Side-chain changes in a minibinder against an archaeal PhoU domain protein

The binder covers a mostly helical surface of an archaeal PhoU domain-containing protein, where a leucine-rich patch adjoins a cluster of arginines. All structures and binding effects described here are computed, and none is measured.

Target sequence: MSPPPVRTNLDERMAILRGMMDRFFQMVHEGYTSTYREADRDVAFQESMELRSDAAAQAEHLAQELLLVLSLNQPLLSDLRIVAASLRSLDVLERLARHARDIANARRDWAERAKEGANFPIGISEGLDSMHNDVLELLGLARACFVKQESVPVERILELHSSANKVFDETLAALLEESKSKVAGREGRMLLVTIARRLERSAYNLMRLFDLWNHAQTNQWIRFESMAHED

Starting binder, of 76 residues: SEDERLAEAFKKLLTFFKREEKQLAEAAAKSSGSKSERRFSRYRSDFKSSYRTLLKIAKKFGFPEIVAIIEELLNQ

Co-folded model of the target and the binder:
Amino acid sequence: MSPPPVRTNLDERMAILRGMMDRFFQMVHEGYTSTYREADRDVAFQESMELRSDAAAQAEHLAQELLLVLSLNQPLLSDLRIVAASLRSLDVLERLARHARDIANARRDWAERAKEGANFPIGISEGLDSMHNDVLELLGLARACFVKQESVPVERILELHSSANKVFDETLAALLEESKSKVAGREGRMLLVTIARRLERSAYNLMRLFDLWNHAQTNQWIRFESMAHED
Amino acid sequence: SEDERLAEAFKKLLTFFKREEKQLAEAAAKSSGSKSERRFSRYRSDFKSSYRTLLKIAKKFGFPEIVAIIEELLNQ
């Protein structure tokens, strides 16, 4: 008796793709973390440039593998939605790598100003760290969705996104008050706004990953970031 | 025939992205105000990024029909 057609071929390829996605999520998560926490700002920036380059290469490689799955296996509706969501997620992850580079560059420029006597406003650093932690948790939750096929943890992602937005608004307001002082100077304040903006944009773009996964899982299109801004 | 299968896969994925973009445009039209337009514009940017990724791959595989389709989509 000849063996029946092996459905496990598609299942095996999808499992391999999840492993590749897991590595990509890990690369971005680790790089986003280390380039922010690295005390040597020149090293942090150099590592962030490598992260951006590696993320771009990984995104292209994964896109080719996703298309090969489509061409060889003709996945059904739910598997097609997963492949499409995975392909679109690559753009989001690559963008996060670019945000990490922008943040590392701005922090390097800030370190040069500190050598010239500029003082870092203490309340601002805590706000930036809070947003960075929110981004990392959102990224970990998105990784669990795509890799472990977990459902979107709606309450938690709304809480994290709302926290990042609230802290961003508070940080921006504090920096505007600092414009009446000599603590950071005008150019220093612009660097800090750049950092805060990239962190806020990272959280915003991460909400897209949950929209994509939810559509893949449920065939329903929901804009989770709109729910956070109820008004 | 491998080339034919890959070209079909490109077309299937492009059709799926176009369908999703249309669904988002229709959802935005049901919502009023400039917030709807900003949301749709942001998603269009993400679709364009996806199309650019596929364009690089279609050029690498040498599929001029697919390249032309994607370039048309990017100009919309």

Initially, the binder's Leu6, Ala9, Phe10, Leu13, Leu54 and Ile57 cover the patch formed by target Leu67, Leu70 and Leu87, while its Glu20 and Asp46 pair with target Arg88 and Arg208. Each round alters the baseline, the best binder design so far.

1. Round 1 puts leucine in place of Glu20, serine in place of Lys35 and glutamate in place of Tyr43. The prediction is little effect on binding. Binder position 20 loses its salt bridge to target Arg88, but the new Glu43 pairs with Arg88, Arg208 and Arg223, which may compensate. The baseline stands.

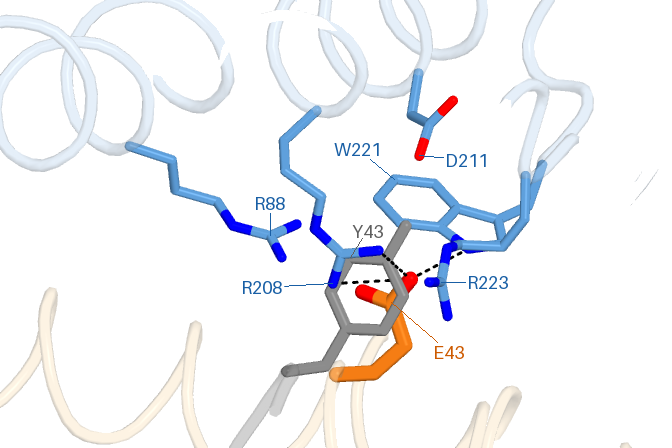
Glutamate in place of Tyr43 near target Arg88, Arg208 and Arg223, with the old side chain gray, the new one orange and target residues blue. The close-ups each come from a single predicted structure, whose polar contacts are dashed; the text counts only contacts that most of the models share.

2. Bearing aspartate in place of Leu13, the binder is predicted to bind far less strongly. The leucine rests on target Leu70 and Leu87, and without it no reliable pose emerges, probably because burying a charge among leucines is costly.

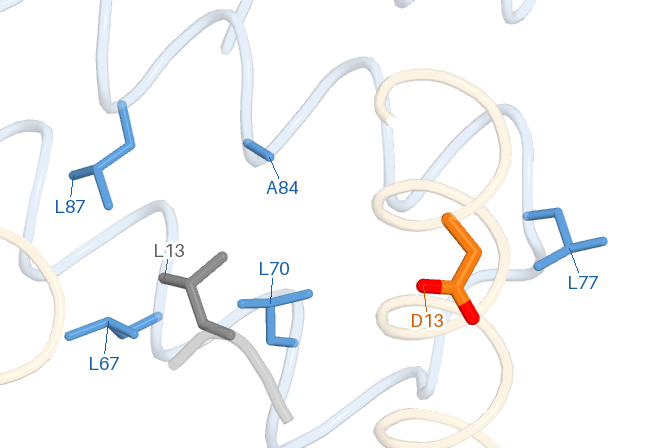
Aspartate in place of Leu13, overlaid on the baseline pose, with target Leu70 and Leu87.

3. The variant with tyrosine in place of Phe17 is predicted to bind less avidly than the baseline. The new ring hydrogen-bonds to the backbone of target Ala84 but leaves Leu87, and the salt bridges of binder Glu20 and Asp46 disappear. Accommodating the hydroxyl seems to disturb the surrounding interface.

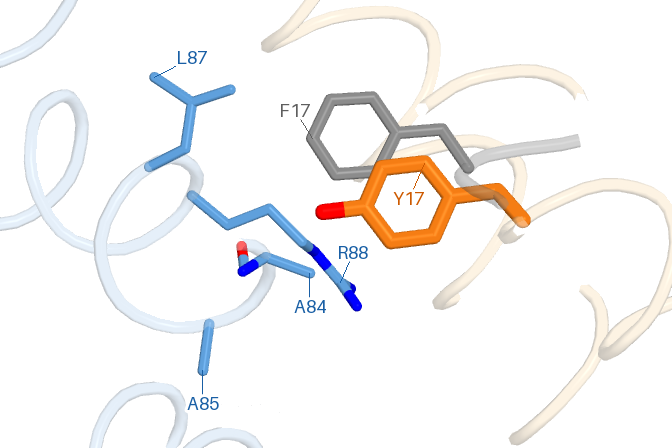
Tyrosine in place of Phe17, with target Ala84, Leu87 and Arg88.

4. Tryptophan in place of Phe10 counts as a predicted loss for binding. Either ring lies against target Leu67, but binder Phe17 now loses touch with target Leu87, suggesting that the extra bulk upsets nearby packing.

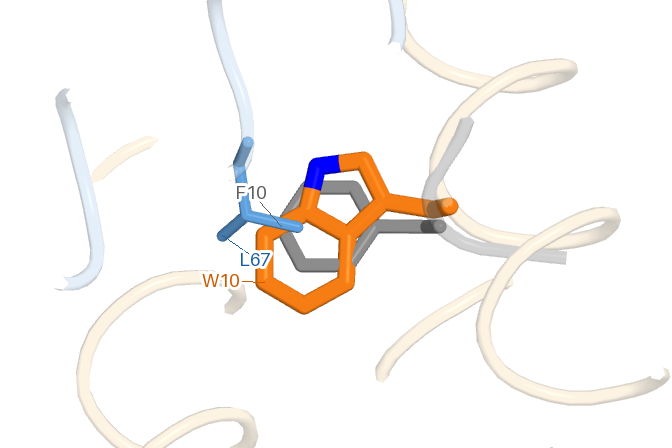
Tryptophan in place of Phe10, with target Leu67.

5. For glycine in place of Ser49, computed binding is higher. The serine's hydrogen bond to target Asp91 goes, and binder Ser50 settles against target Arg88. Removing the side chain may let the helix seat better, although the contacts give no clear explanation. This variant becomes the baseline.

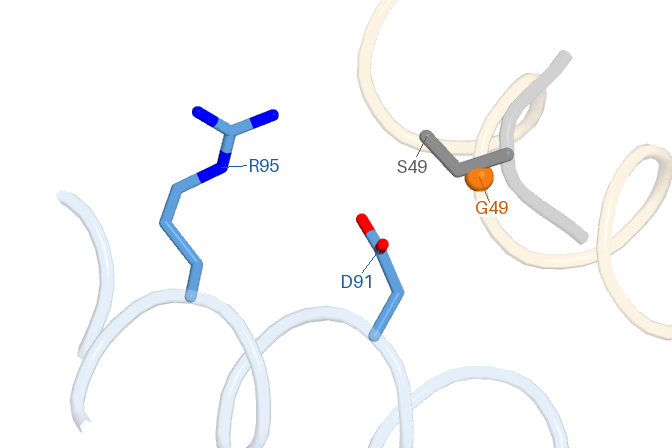
Glycine in place of Ser49, with target Asp91 and Arg95.

6. Round 6 tests serine in place of Lys12, lysine in place of Phe47 and tryptophan in place of Leu54. The predicted result is greatly reduced binding, with no dependable pose. Lysine would put a positive charge where the phenylalanine meets target Arg88, and tryptophan could crowd target Leu67 and Leu87, but these effects cannot be separated.

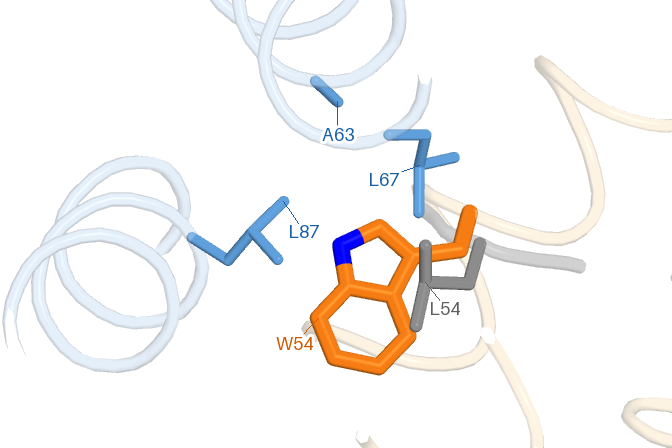
Tryptophan in place of Leu54, with target Ala63, Leu67 and Leu87.

7. With glutamate in place of Ile57, the binder is expected to hold the target less strongly. The isoleucine fits against target Ala63, Gln64 and Leu67. Glutamate hydrogen-bonds to Gln64 but leaves Ala63 and approaches Glu60, whose like charge probably repels it.

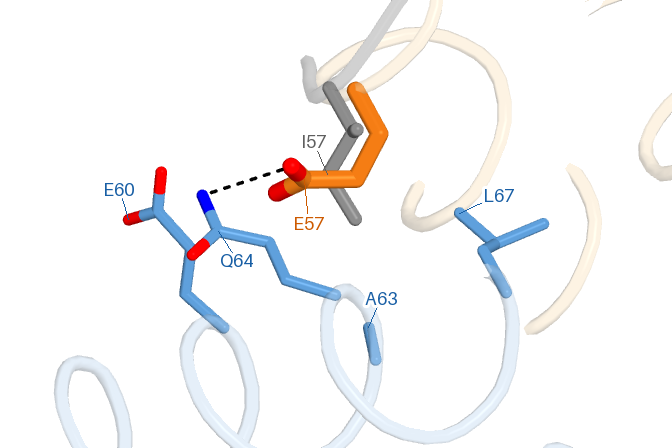
Glutamate in place of Ile57, with target Glu60, Ala63, Gln64 and Leu67.

8. A variant with asparagine in place of Lys12, methionine in place of Arg42 and glutamine in place of Phe61 is expected to bind about as well as the baseline. Binder positions 12 and 61 have little contact to lose. Methionine removes a like-charge approach to target Arg223 and rests on Tyr204, yet brings no evident benefit, and the baseline stays.

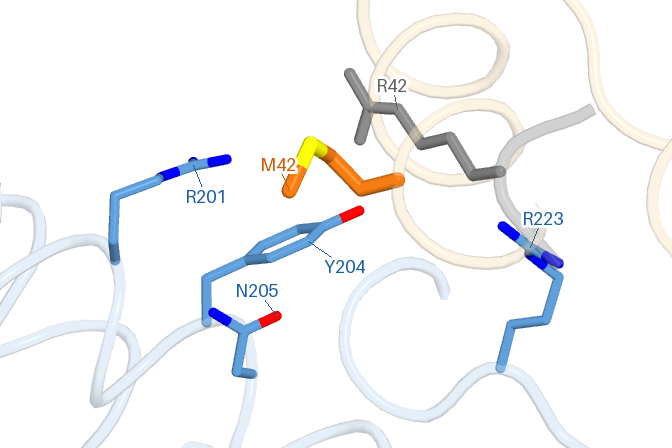
Methionine in place of Arg42, with target Tyr204 and Arg223.

9. Glutamine in place of Leu54 rates as a setback for predicted binding. The leucine bridges target Leu67 and Leu87, whereas glutamine makes no lasting contact. A polar amide appears ill suited to this hydrophobic spot.

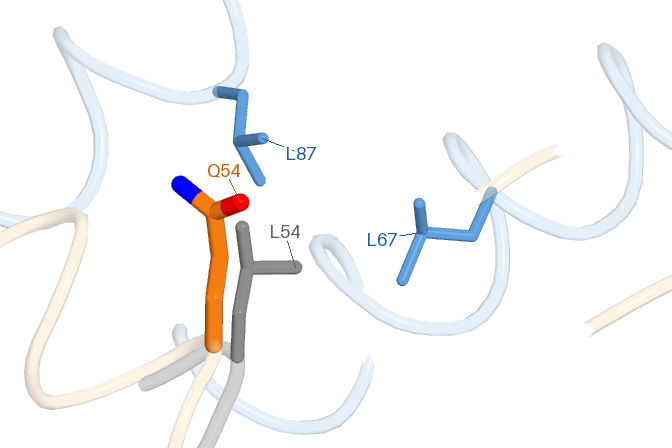
Glutamine in place of Leu54, with target Leu67 and Leu87.

10. For tyrosine in place of Phe16, glutamate in place of Gln23 and glutamate in place of Leu24, modelled binding is higher. Binder Glu24 keeps the leucine's contact with target Trp221 and adds salt bridges to Arg88, Arg208 and Arg223. Tyr16 stays on target Leu80 and Ala84, while position 23 loses its hydrogen bond to target His215. Charge pairing plausibly helps, though no change is tested alone. All three enter the baseline.

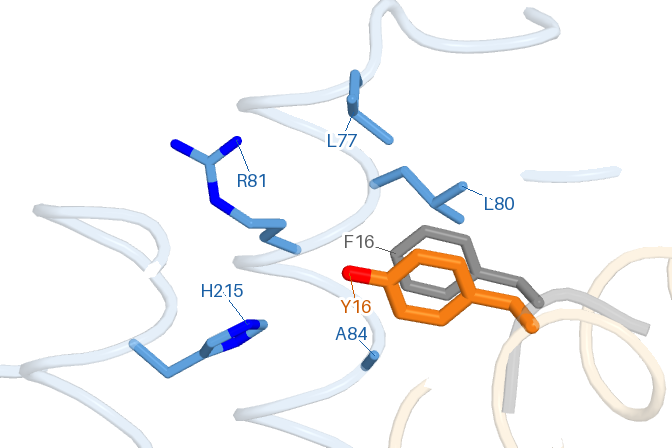
Tyrosine in place of Phe16, with target Leu80, Arg81 and Ala84.

11. Round 11 introduces glutamine in place of Arg5, tyrosine in place of Glu20, valine in place of Glu24 and tyrosine in place of Gly49. Binding is predicted to fall sharply, and the binder cannot be placed with confidence. Both glutamates facing target Arg88 are gone, and a large ring beside target Asp91 may add crowding.

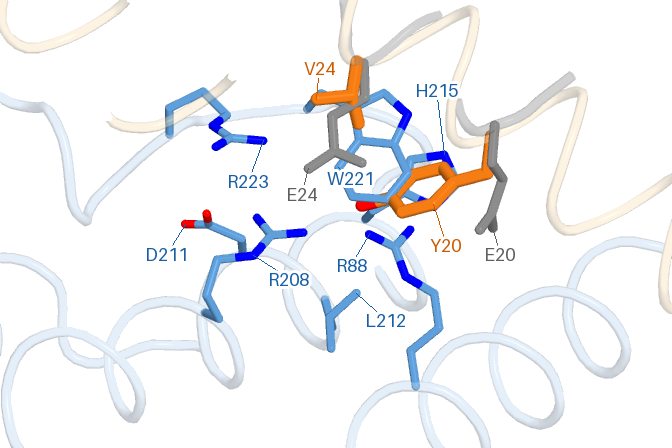
Tyrosine in place of Glu20 and valine in place of Glu24, overlaid on the baseline pose, with target Arg88, Arg208 and Trp221.

12. Carrying leucine in place of Phe10, threonine in place of Leu13, alanine in place of Glu24 and valine in place of Ile57, the binder has essentially unchanged predicted strength. The pose shifts, but the smaller side chains at 10, 13 and 57 all reach target Leu67. Position 24 loses its salt bridges, perhaps offset by binder Asp46 pairing with target Arg223. The baseline is retained.

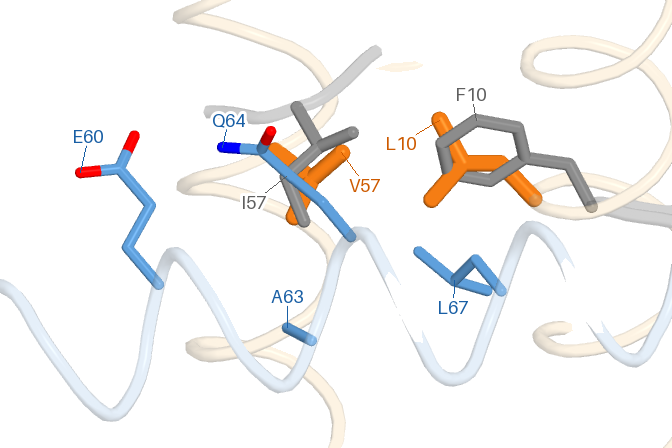
Valine in place of Ile57 and leucine in place of Phe10, with target Ala63, Gln64 and Leu67.

13. The variant with arginine in place of Ala9, serine in place of Glu20 and histidine in place of Phe47 is predicted to bind far less avidly. Binder Arg9 hydrogen-bonds to the backbone of target Leu70, but the pose moves. Ser20 offers target Arg88 a hydrogen bond instead of a salt bridge, His47 only grazes it, and binder Asp46 parts from Arg88 and Arg208. The loss of these contacts with the arginines may explain the drop.

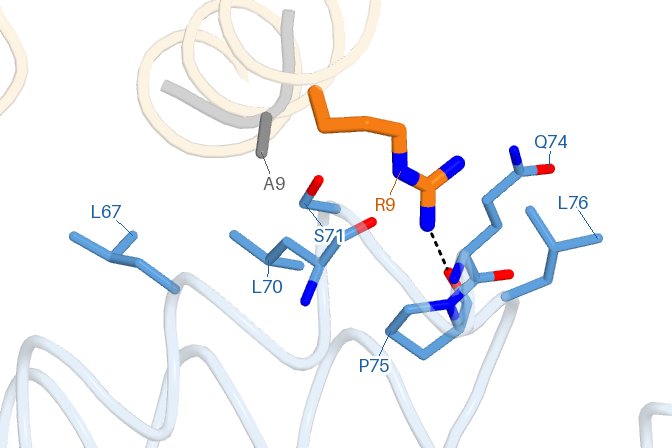
Arginine in place of Ala9, with target Leu70 and Ser71.

14. Isoleucine in place of Ala27, aspartate in place of Arg39, leucine in place of Tyr43 and histidine in place of Ser50 together amount to a predicted gain for binding. Binder Leu43 gives up the tyrosine's contact with target Arg223, but Ile27 now packs there and Asp39 forms a salt bridge to it. His50 hydrogen-bonds to target Arg88 and Asp91, which the serine scarcely reaches. The credit cannot be divided, and the whole set joins the baseline.

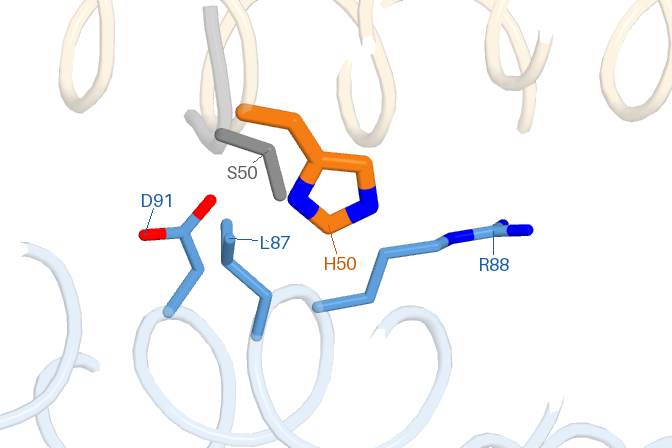
Histidine in place of Ser50, with target Leu87, Arg88 and Asp91.

15. For proline in place of Glu23, computed binding is much lower. The hydrogen bond to target Trp221 disappears, as do the salt bridges from binder Glu20 to target Arg88 and binder Glu24 to target Arg208. Proline lacks a backbone amide hydrogen and probably distorts the helix carrying these glutamates.

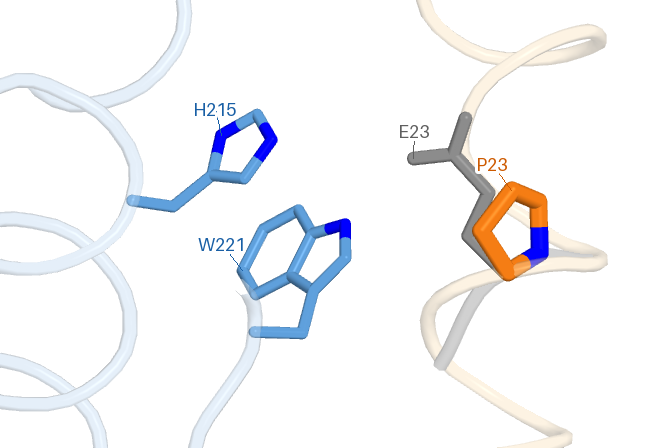
Proline in place of Glu23, with target His215 and Trp221.

16. Round 16 combines asparagine in place of Leu6, leucine in place of Glu24 and glutamate in place of Arg42. The prediction is reduced binding. Binder Asn6 trades packing on target Leu67 for a hydrogen bond to Ser71, Leu24 cannot pair with target Arg88 or Arg208, and Glu42 hydrogen-bonds to target Tyr204. Since round 12 tolerates the loss of Glu24, the missing salt bridges may be only part of the cause.

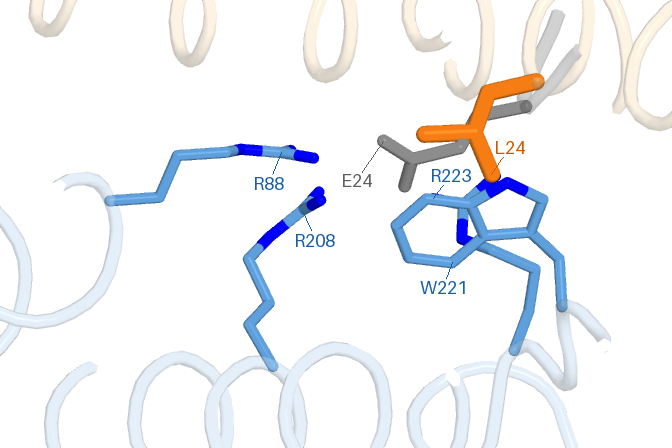
Leucine in place of Glu24, with target Arg88, Arg208 and Trp221.

17. With tyrosine in place of Phe17, isoleucine in place of Glu20, lysine in place of Glu23 and glutamate in place of Ala28, the binder is predicted to bind far more weakly, and no credible pose is found. Tyr17 is already unfavorable alone in round 3. Removing the Glu20 salt bridge to target Arg88 and adding lysine near this basic surface may compound the damage.

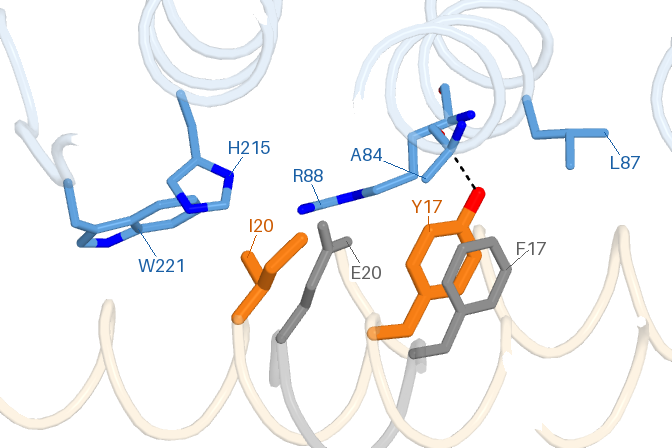
Tyrosine in place of Phe17 and isoleucine in place of Glu20, with target Ala84, Leu87 and Arg88.

The best design is that of round 14, which also carries the changes from rounds 5 and 10. It has a confidently modelled interface and is predicted to bind far better than the starting binder.

Final sequence: SEDERLAEAFKKLLTYFKREEKEEAEIAAKSSGSKSERDFSRLRSDFKGHYRTLLKIAKKFGFPEIVAIIEELLNQ

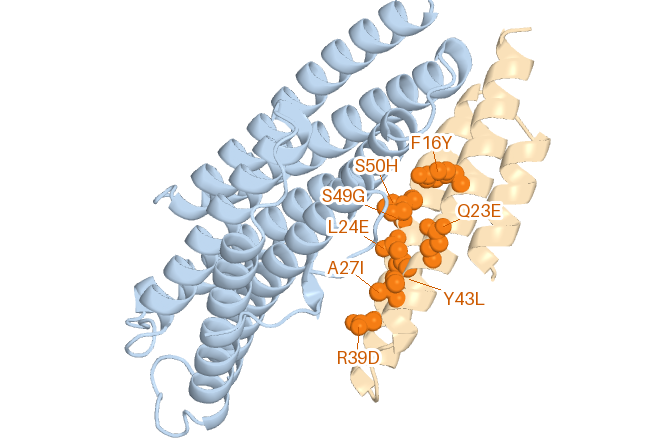
The final complex, with the target pale blue, the binder pale orange and the side chains that differ from the start as orange spheres.

On the patch around target Leu67, Leu70 and Leu87, the predictions favor nonpolar side chains at binder positions 6, 9, 10, 13, 54 and 57, with phenylalanine at 17. Somewhat smaller residues, even threonine at 13, are tolerated in combination. Acids at 13 or 57, glutamine at 54, tryptophan at 10 and tyrosine at 17 are each disfavored.

Facing target Arg88, Arg95, Arg208 and Arg223, the predictions favor acidic side chains, supplied by binder Glu20, Glu24, Asp39 and Asp46, although individual salt bridges appear replaceable. Near target Asp91 they favor glycine at binder position 49. His50 and Ile27 accompany a predicted gain, and both variants lacking Phe47 fare poorly, but these positions are never tested alone. The predictions weigh against proline at 23, and against new hydrogen bonds that cost hydrophobic packing on the leucine patch.